Editing a minibinder against a Francisella tularensis transporter associated domain

The target was a transporter associated domain-containing protein from Francisella tularensis, possibly just one domain of it. The site covered a helix, the loops on either side and part of a nearby strand. Nothing was tested at the bench, so every structure and every effect on binding here is a model's prediction.

Target sequence: NIVKMTDDKYILDATTTIEDFNEYFATSIDDNSDNDTIAGMIIQTLECLPQKGDSIVVDGLKFTVQEADNRKIIKILV

Starting binder, 91 residues: QILLNELKRKSTALYLLINNDESKKSIKKQHKRILILIKEIKKNEKSSKRSIRIALKVKIQAKILAKYGLQEDKPPNIGDKIYKKIMKIFA

In silico complex, binder last:
């Protein structure tokens, strides 16, 4: 679900929950969230059809769409 | 037009949340955000007649899209068709 690529880069499946992310990375992003997953957080922020390379910054962390089709986010780079 | 562009973006977000299999709570909440924005467009004194007409048409289709998203069986072609109808309203 979360794959370590390097010390600074991780690939997340779109199904990765904010709760699981926060537990894994010891963070507290989007704590009072209306969103269930990291993908949902990205969607709520961008509000456009996802393309590889689209990114958001939350609490100093950069979340980049690594893989998407024109209908959904598939993988996320952190 | 700023509000209409925001409505278009929030409708796209609804479609994407459904496609990414987000929870029913998330889908319902996104639909509520769309409804709140439509109320804002209708109440805004600077809103044109065209903007209000677009908002009302989107209200109908966004409800259909949200109901589709809450179904257990979600045939992708149906959701895509509803989204295409929504985007045509803004064209």
């Amino acid at each position: 679900n979360i794959v370590k690529m390097t010390d600074d880069k991780y690939i997340l499946d779109a199904t990765t929950t904010i709760e699981d992310f926060n537990e894994y990375f010891a963070t507290s992003i989007d704590d009072n969230s209306d969103n269930d997953t990291i993908a949902g957080m990205i969607i709520q922020t961008l509000e456009c059809l996802p393309q590889k390379g689209d990114s958001i910054v939350v609490d100093g962390l950069k979340f980049t769409v690594q893989e998407a089709d024109n209908r959904k986010i598939i993988k996320i780079l952190v | 037009q700023i509000l209409l562009n925001e409505l278009k973006r929030k409708s796209t977000a609804l479609y994407l949340l459904i496609n990414n299999d987000e929870s029913k709570k998330s889908i319902k909440k996104q639909h509520k955000r769309i409804l709140i924005l439509i109320k804002e467009i209708k109440k805004n004194e600077k809103s044109s007649k065209r903007s209000i007409r677009i908002a009302l048409k989107v209200k109908i289709q966004a409800k259909i899209l949200a109901k589709y998203g809450l179904q257990e069986d979600k045939p992708p072609n149906i959701g895509d068709k509803i989204y295409k109808k929504i985007m045509k309203i803004f064209a």

The starting binder served as the first lead. Residues below belong to the binder unless marked as the target's.

Round 1. The edit was tryptophan in place of Tyr15, which rested against target Leu49 from the first helix. The way I see it, this was a large loss for predicted binding. Trp15 lay against target Arg71 instead, and Thr12 and Tyr83 also lost touch with target Leu49. The bigger ring probably disrupted the packing around that leucine.

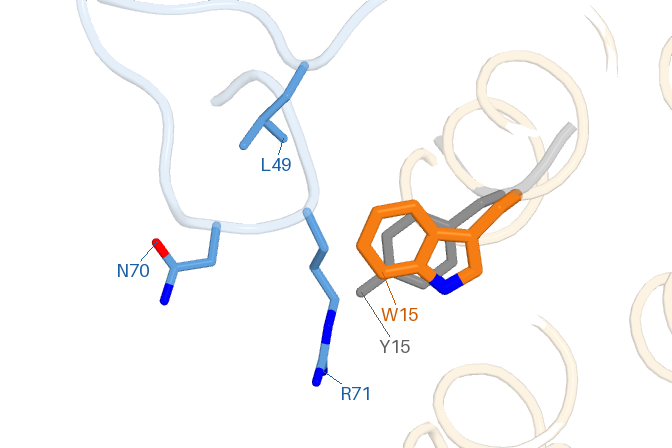
Tryptophan in place of Tyr15 near target Leu49, Asn70 and Arg71, with the old side chain gray, the new one orange and target residues blue. Here and below, any dashes link polar atoms that lie close in one sampled model; the text goes by what most predictions agree on, which may be fewer bonds.

Round 2. Next came isoleucine in place of Leu17, a first-helix neighbor of target Ile43. This binder was predicted to bind more weakly than the current lead. Ile17 still met target Ile43, so the contacts don't explain the drop. One possibility is that a side chain branching so close to the backbone suited the helix less well.

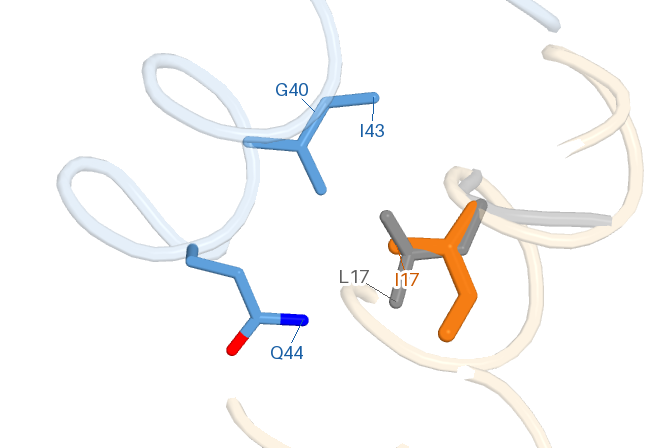
Isoleucine in place of Leu17, with target Gly40, Ile43 and Gln44.

Round 3. This round tried glutamine in place of Glu22, a loop residue that hydrogen-bonded to target Thr37, lay against target Thr37 and Gly40, and sat near target Asp36. The computed consequence for complex formation was a gain, and this design became the current lead. Gln22 kept the hydrogen bond, though not the packing. A neutral amide likely removed the repulsion from the target's aspartate.

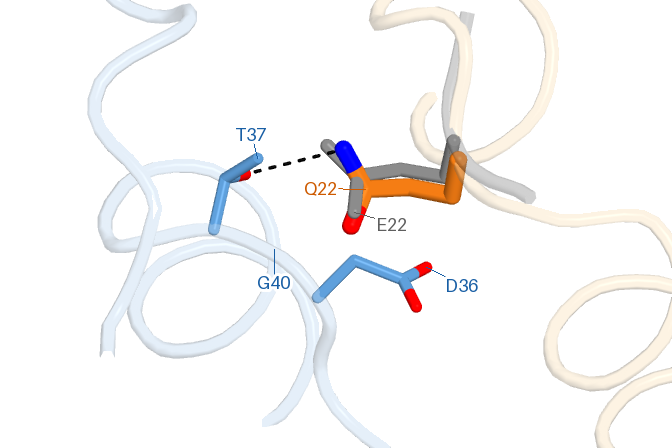
Glutamine in place of Glu22, with target Asp36, Thr37 and Gly40.

Round 4. The edit put tyrosine in place of Arg9, which lay along target Glu47 from the first helix and formed a salt bridge with it. As I read the prediction, binding took a large loss. Tyr9 only grazed that glutamate, and Gln30 lost its hydrogen bond to target Gln44. An uncharged ring was presumably a poor substitute for a long, positive side chain.

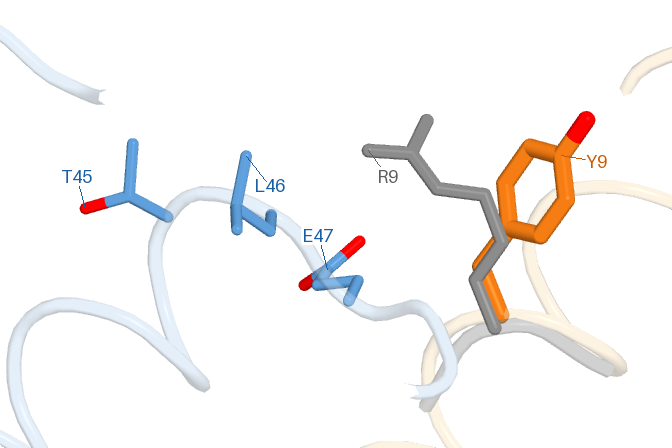
Tyrosine in place of Arg9, with target Thr45, Leu46 and Glu47.

Round 5. Here it was tyrosine in place of Asp80, in the fourth helix, which touched target Arg71 and paired with its charge. The variant was expected to bind much more weakly than the current lead. Tyr80 still leaned on the arginine, but the salt bridge was gone, as was Asn19's hydrogen bond to that side chain. Contact alone apparently could not replace the polar pairing.

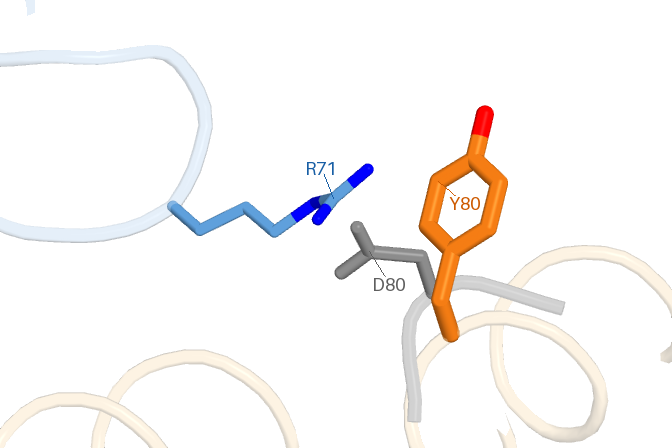
Tyrosine in place of Asp80, with target Arg71.

Round 6. The edit was tyrosine in place of Asn20, which sat at the end of the first helix against target Ile43 and Lys72 and hydrogen-bonded to the backbone of target Ile73. For complex formation, the model gave a large loss. It could not place this binder with confidence, so new contacts were unknown. I suspect the ring was too big for a spot where a small amide reached the target's strand.

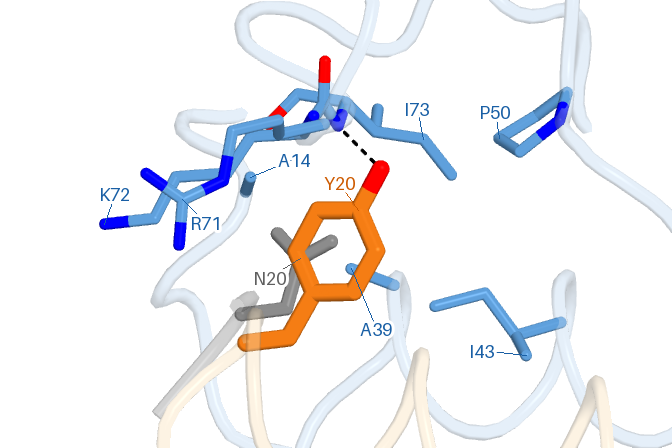
Tyrosine in place of Asn20, with target residues including Ala39, Ile43, Lys72 and Ile73.

Round 7. Four edits came together: phenylalanine in place of Leu17, lysine in place of both Ile36 and Ile64, and glutamate in place of Pro76. In the current lead, Leu17 covered target Gly40, Ile43 and Gln44, neither isoleucine had a steady target contact, and Pro76 just brushed target Arg71. I read the set as a gain for predicted binding, and all four were carried forward. Phe17 covered the same patch, the lysines stayed clear of the target, and Glu76 formed a salt bridge with target Arg71. That bridge or the broader ring may have helped, but no edit was isolated.

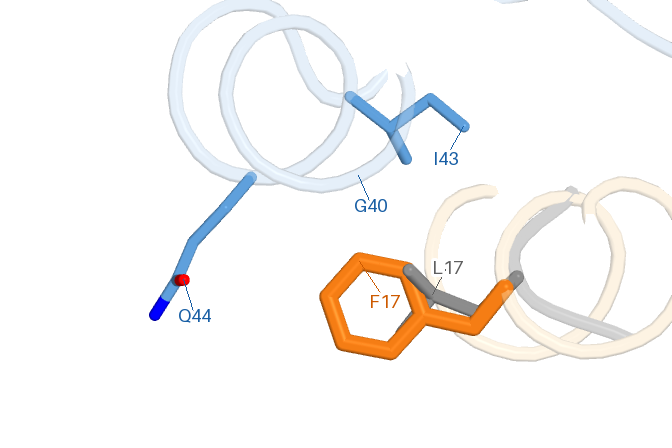
Phenylalanine in place of Leu17, with target Gly40, Ile43 and Gln44.

Round 8. This round put lysine in place of both Leu16 and Asn19, isoleucine in place of Gln22 and glycine in place of Asp80. Leu16 nestled against target Ile43, Leu49 and Pro50, Asn19 and Asp80 held target Arg71, and Gln22 hydrogen-bonded to target Thr37. Modelled binding was far weaker than for the current lead. No reliable bound arrangement emerged. Positive charge on a hydrophobic patch and beside an arginine looked unfavorable, as did losing the polar partners, though the blame could not be divided.

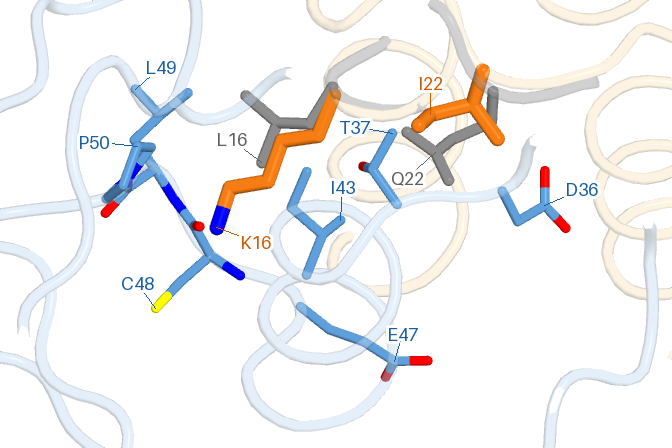
Lysine in place of Leu16 and isoleucine in place of Gln22, overlaid on the earlier design's pose, with target residues including Thr37, Ile43, Leu49 and Pro50.

Round 9. The edit was glutamate in place of Gln22, which touched target Gly40 and hydrogen-bonded to both the side chain and backbone of target Thr37. The predicted effect on the complex was a loss. Glu22 kept only the side-chain bond and again brought negative charge near target Asp36. This mirrored round 3 and supported repulsion as the cause.

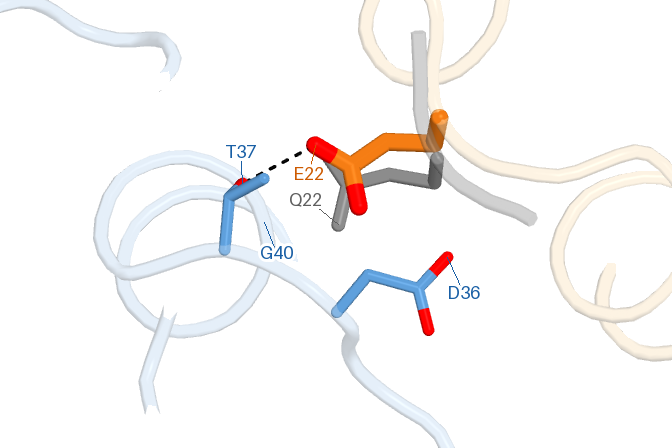
Glutamate in place of Gln22, with target Asp36, Thr37 and Gly40.

Round 10. The edits were asparagine in place of Arg9, glutamine in place of both Asp21 and Lys25, and tryptophan in place of Glu76. Arg9 bridged to target Glu47 and hydrogen-bonded to target Leu46's backbone, while Glu76 bridged to target Arg71. Asp21 only skimmed target Asn35, and Lys25 target Asn32 and Ser33. To my eye, the prediction showed a loss for binding. Asn9 merely touched the glutamate, Trp76 hardly reached the arginine, and the glutamines contributed little contact. The missing salt bridges were plausible causes, though not separately tested here.

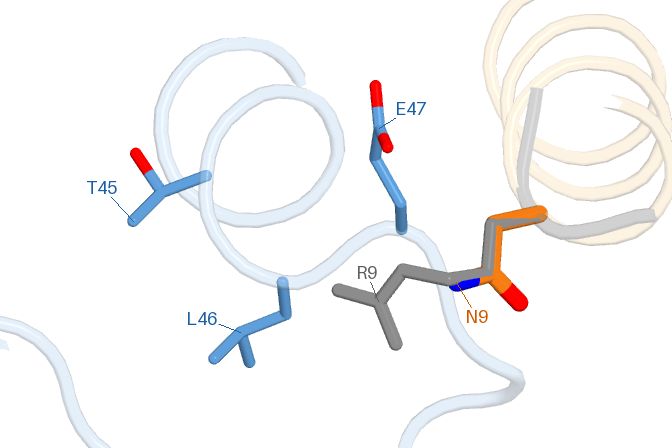
Asparagine in place of Arg9, with target Thr45, Leu46 and Glu47.

Round 11. Next was alanine in place of Leu16, which sat in the first helix against target Ile43, Leu49 and Pro50. This binder was computed to bind far more weakly than the current lead. Ala16 reached only target Ile43, and Phe17 came away from target Gly40. A methyl group probably left the hydrophobic patch underfilled.

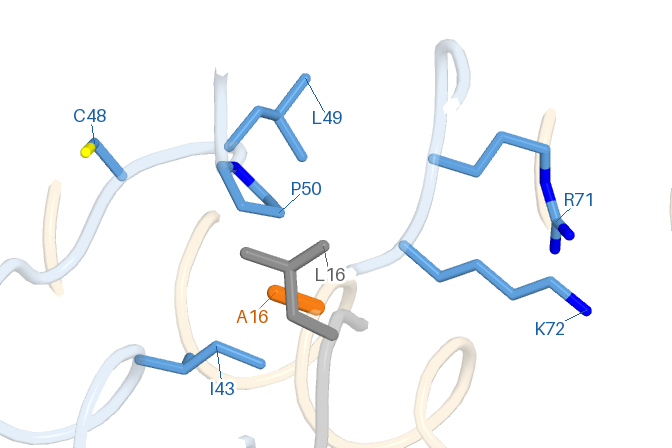
Alanine in place of Leu16, with target residues including Ile43, Leu49 and Pro50.

Round 12. The edit put phenylalanine in place of Glu6, whose negative charge sat near target Glu47. It made essentially no difference to predicted complex formation, so the current lead stayed. Phe6 found no lasting target contact. Unlike the like-charge pair at position 22, this one seemed too peripheral to matter.

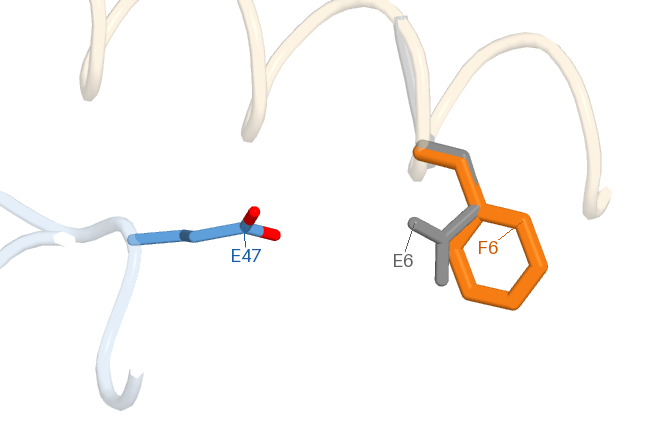
Phenylalanine in place of Glu6, with target Glu47.

Round 13. This round tried serine in place of Gln1, at the binder's N-terminus and without a steady target contact. The way I see it, this was a gain for modelled binding, and it became the current lead. Ser1 did not engage the target either. Ser23 picked up a hydrogen bond to target Ser33, but the contacts offered no clear link to the edit.

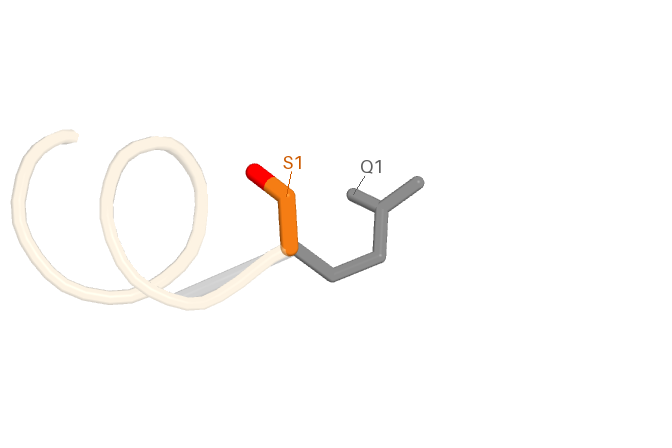
Serine in place of Gln1, with no target residue close enough to draw.

Round 14. The edits were valine in place of Ala13, isoleucine in place of Leu16, histidine in place of Phe17 and glycine in place of Arg33. Ala13 touched target Glu47, Leu16 met target Ile43, Leu49 and Pro50, Phe17 covered target Gly40, Ile43 and Gln44, and Arg33 hydrogen-bonded to target Gln44. The variant was predicted to bind more weakly than the current lead. Val13 additionally reached target Gln44, Ile16 reached target Arg71, and His17 hydrogen-bonded to target Gly40's backbone. However, Gly33 lost contact and Lys10 lost its salt bridge to target Glu47. Valine, isoleucine and glycine favor helices less than the residues they replaced, which may have outweighed the added contacts.

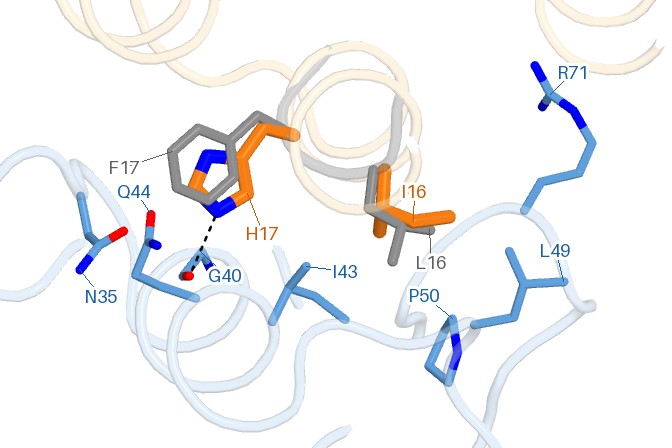
Isoleucine in place of Leu16 and histidine in place of Phe17, with target residues including Gly40, Ile43, Gln44 and Leu49.

Round 15. The edit was aspartate in place of Ser26, which hydrogen-bonded to target Asp36 from the second helix. The computed consequence for the complex was a loss. Asp26 bonded to that residue's backbone but set one carboxylate beside another, and Gln22 lost part of its hold on target Thr37 and its contact with target Gly40. Repulsion was again the likely reason.

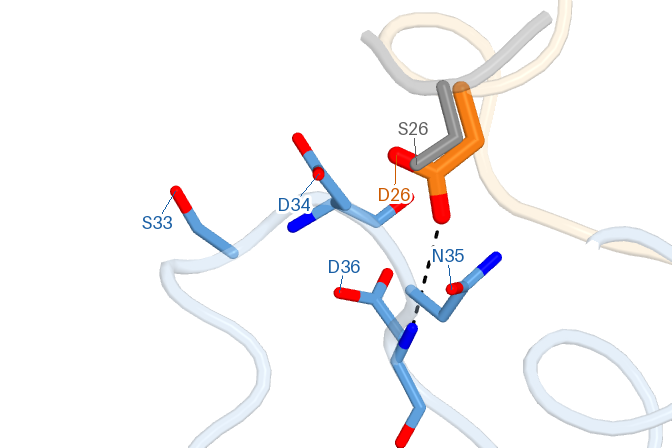
Aspartate in place of Ser26, with target Ser33, Asp34, Asn35 and Asp36.

Round 16. Here it was methionine in place of Arg33, the second-helix residue hydrogen-bonded to target Gln44. I'd call it a non-event for predicted binding, and it was not kept. Met33 only grazed the glutamine, suggesting that the hydrogen bond was worth little.

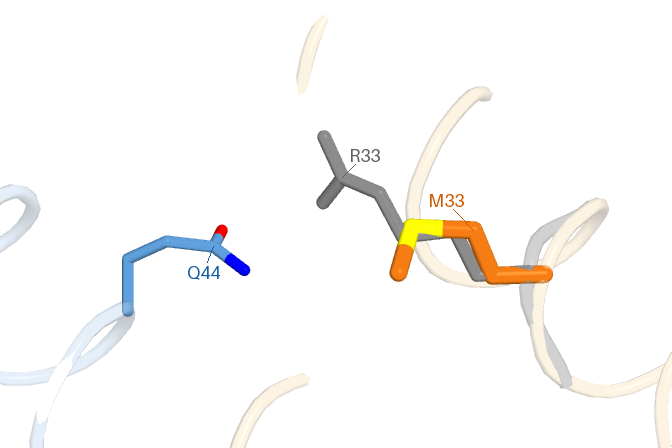
Methionine in place of Arg33, with target Gln44.

Round 17. The edit put leucine in place of Arg33, still the partner of target Gln44. This binder was expected to bind about as strongly as the current lead, which stayed. Leu33 had no consistent target contact, so the interface apparently did not depend on this position.

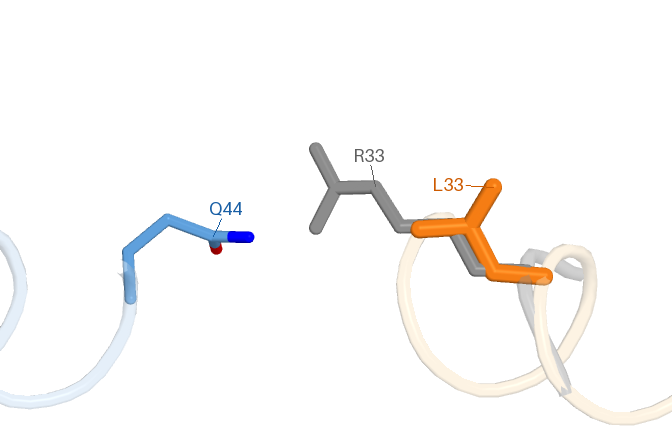
Leucine in place of Arg33, with target Gln44.

Round 18. This round tried glutamine in place of Tyr15, which lay against target Leu49. For modelled complex formation, the result was a loss. Gln15 made no stable target contact. Taken with round 1, this suggested that tyrosine fitted the leucine in a way neither a larger ring nor a flexible amide could.

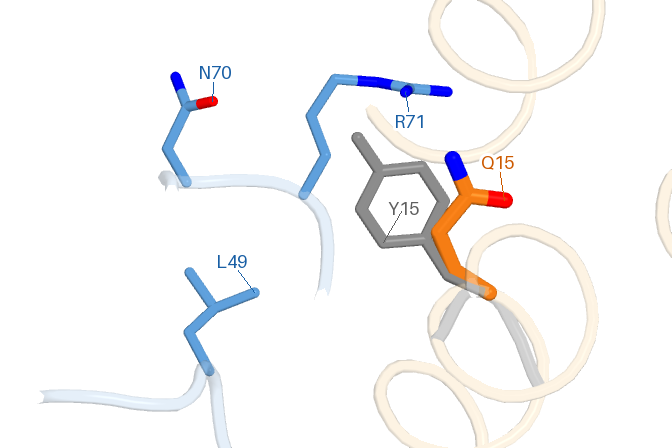
Glutamine in place of Tyr15, with target Leu49, Asn70 and Arg71.

The best design overall came from round 13 and carried Ser1, Phe17, Gln22, Lys36, Lys64 and Glu76. It was predicted to bind far better than the start, with a confidently modelled interface.

Final binder: SILLNELKRKSTALYLFINNDQSKKSIKKQHKRILKLIKEIKKNEKSSKRSIRIALKVKIQAKKLAKYGLQEDKPENIGDKIYKKIMKIFA

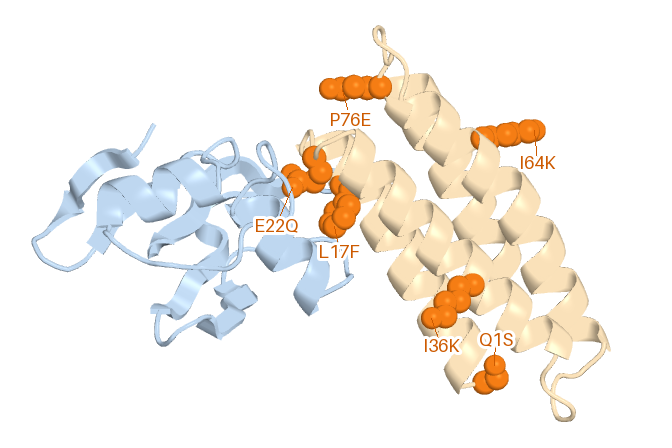
The whole final complex, with the target pale blue, the binder pale orange and side chains that differ from the start as orange spheres.

So what did this target want? The predictions favored a hydrophobic center on the binder's first helix: leucine at 16 against target Ile43, Leu49 and Pro50, and tyrosine at 15 on target Leu49. Phenylalanine at 17 covered target Gly40, Ile43 and Gln44, though it was only tested alongside other edits. Position 20 favored its small asparagine, bonded to the backbone of target Ile73.

Around that center, the predictions favored matched polar groups: arginine at 9 for target Glu47, and aspartate at 80 for target Arg71, joined there by Asn19 and Glu76 with less direct evidence. Near target Asp36 and Thr37, they favored neutral hydrogen bonders, namely glutamine at 22 and serine at 26. Positions 6 and 33 tolerated the single edits tried. The things to avoid were acids beside target Asp36, shrinking Leu16, extra bulk at 15 or 20, and trading the salt bridges at 9 or 80 for aromatic rings.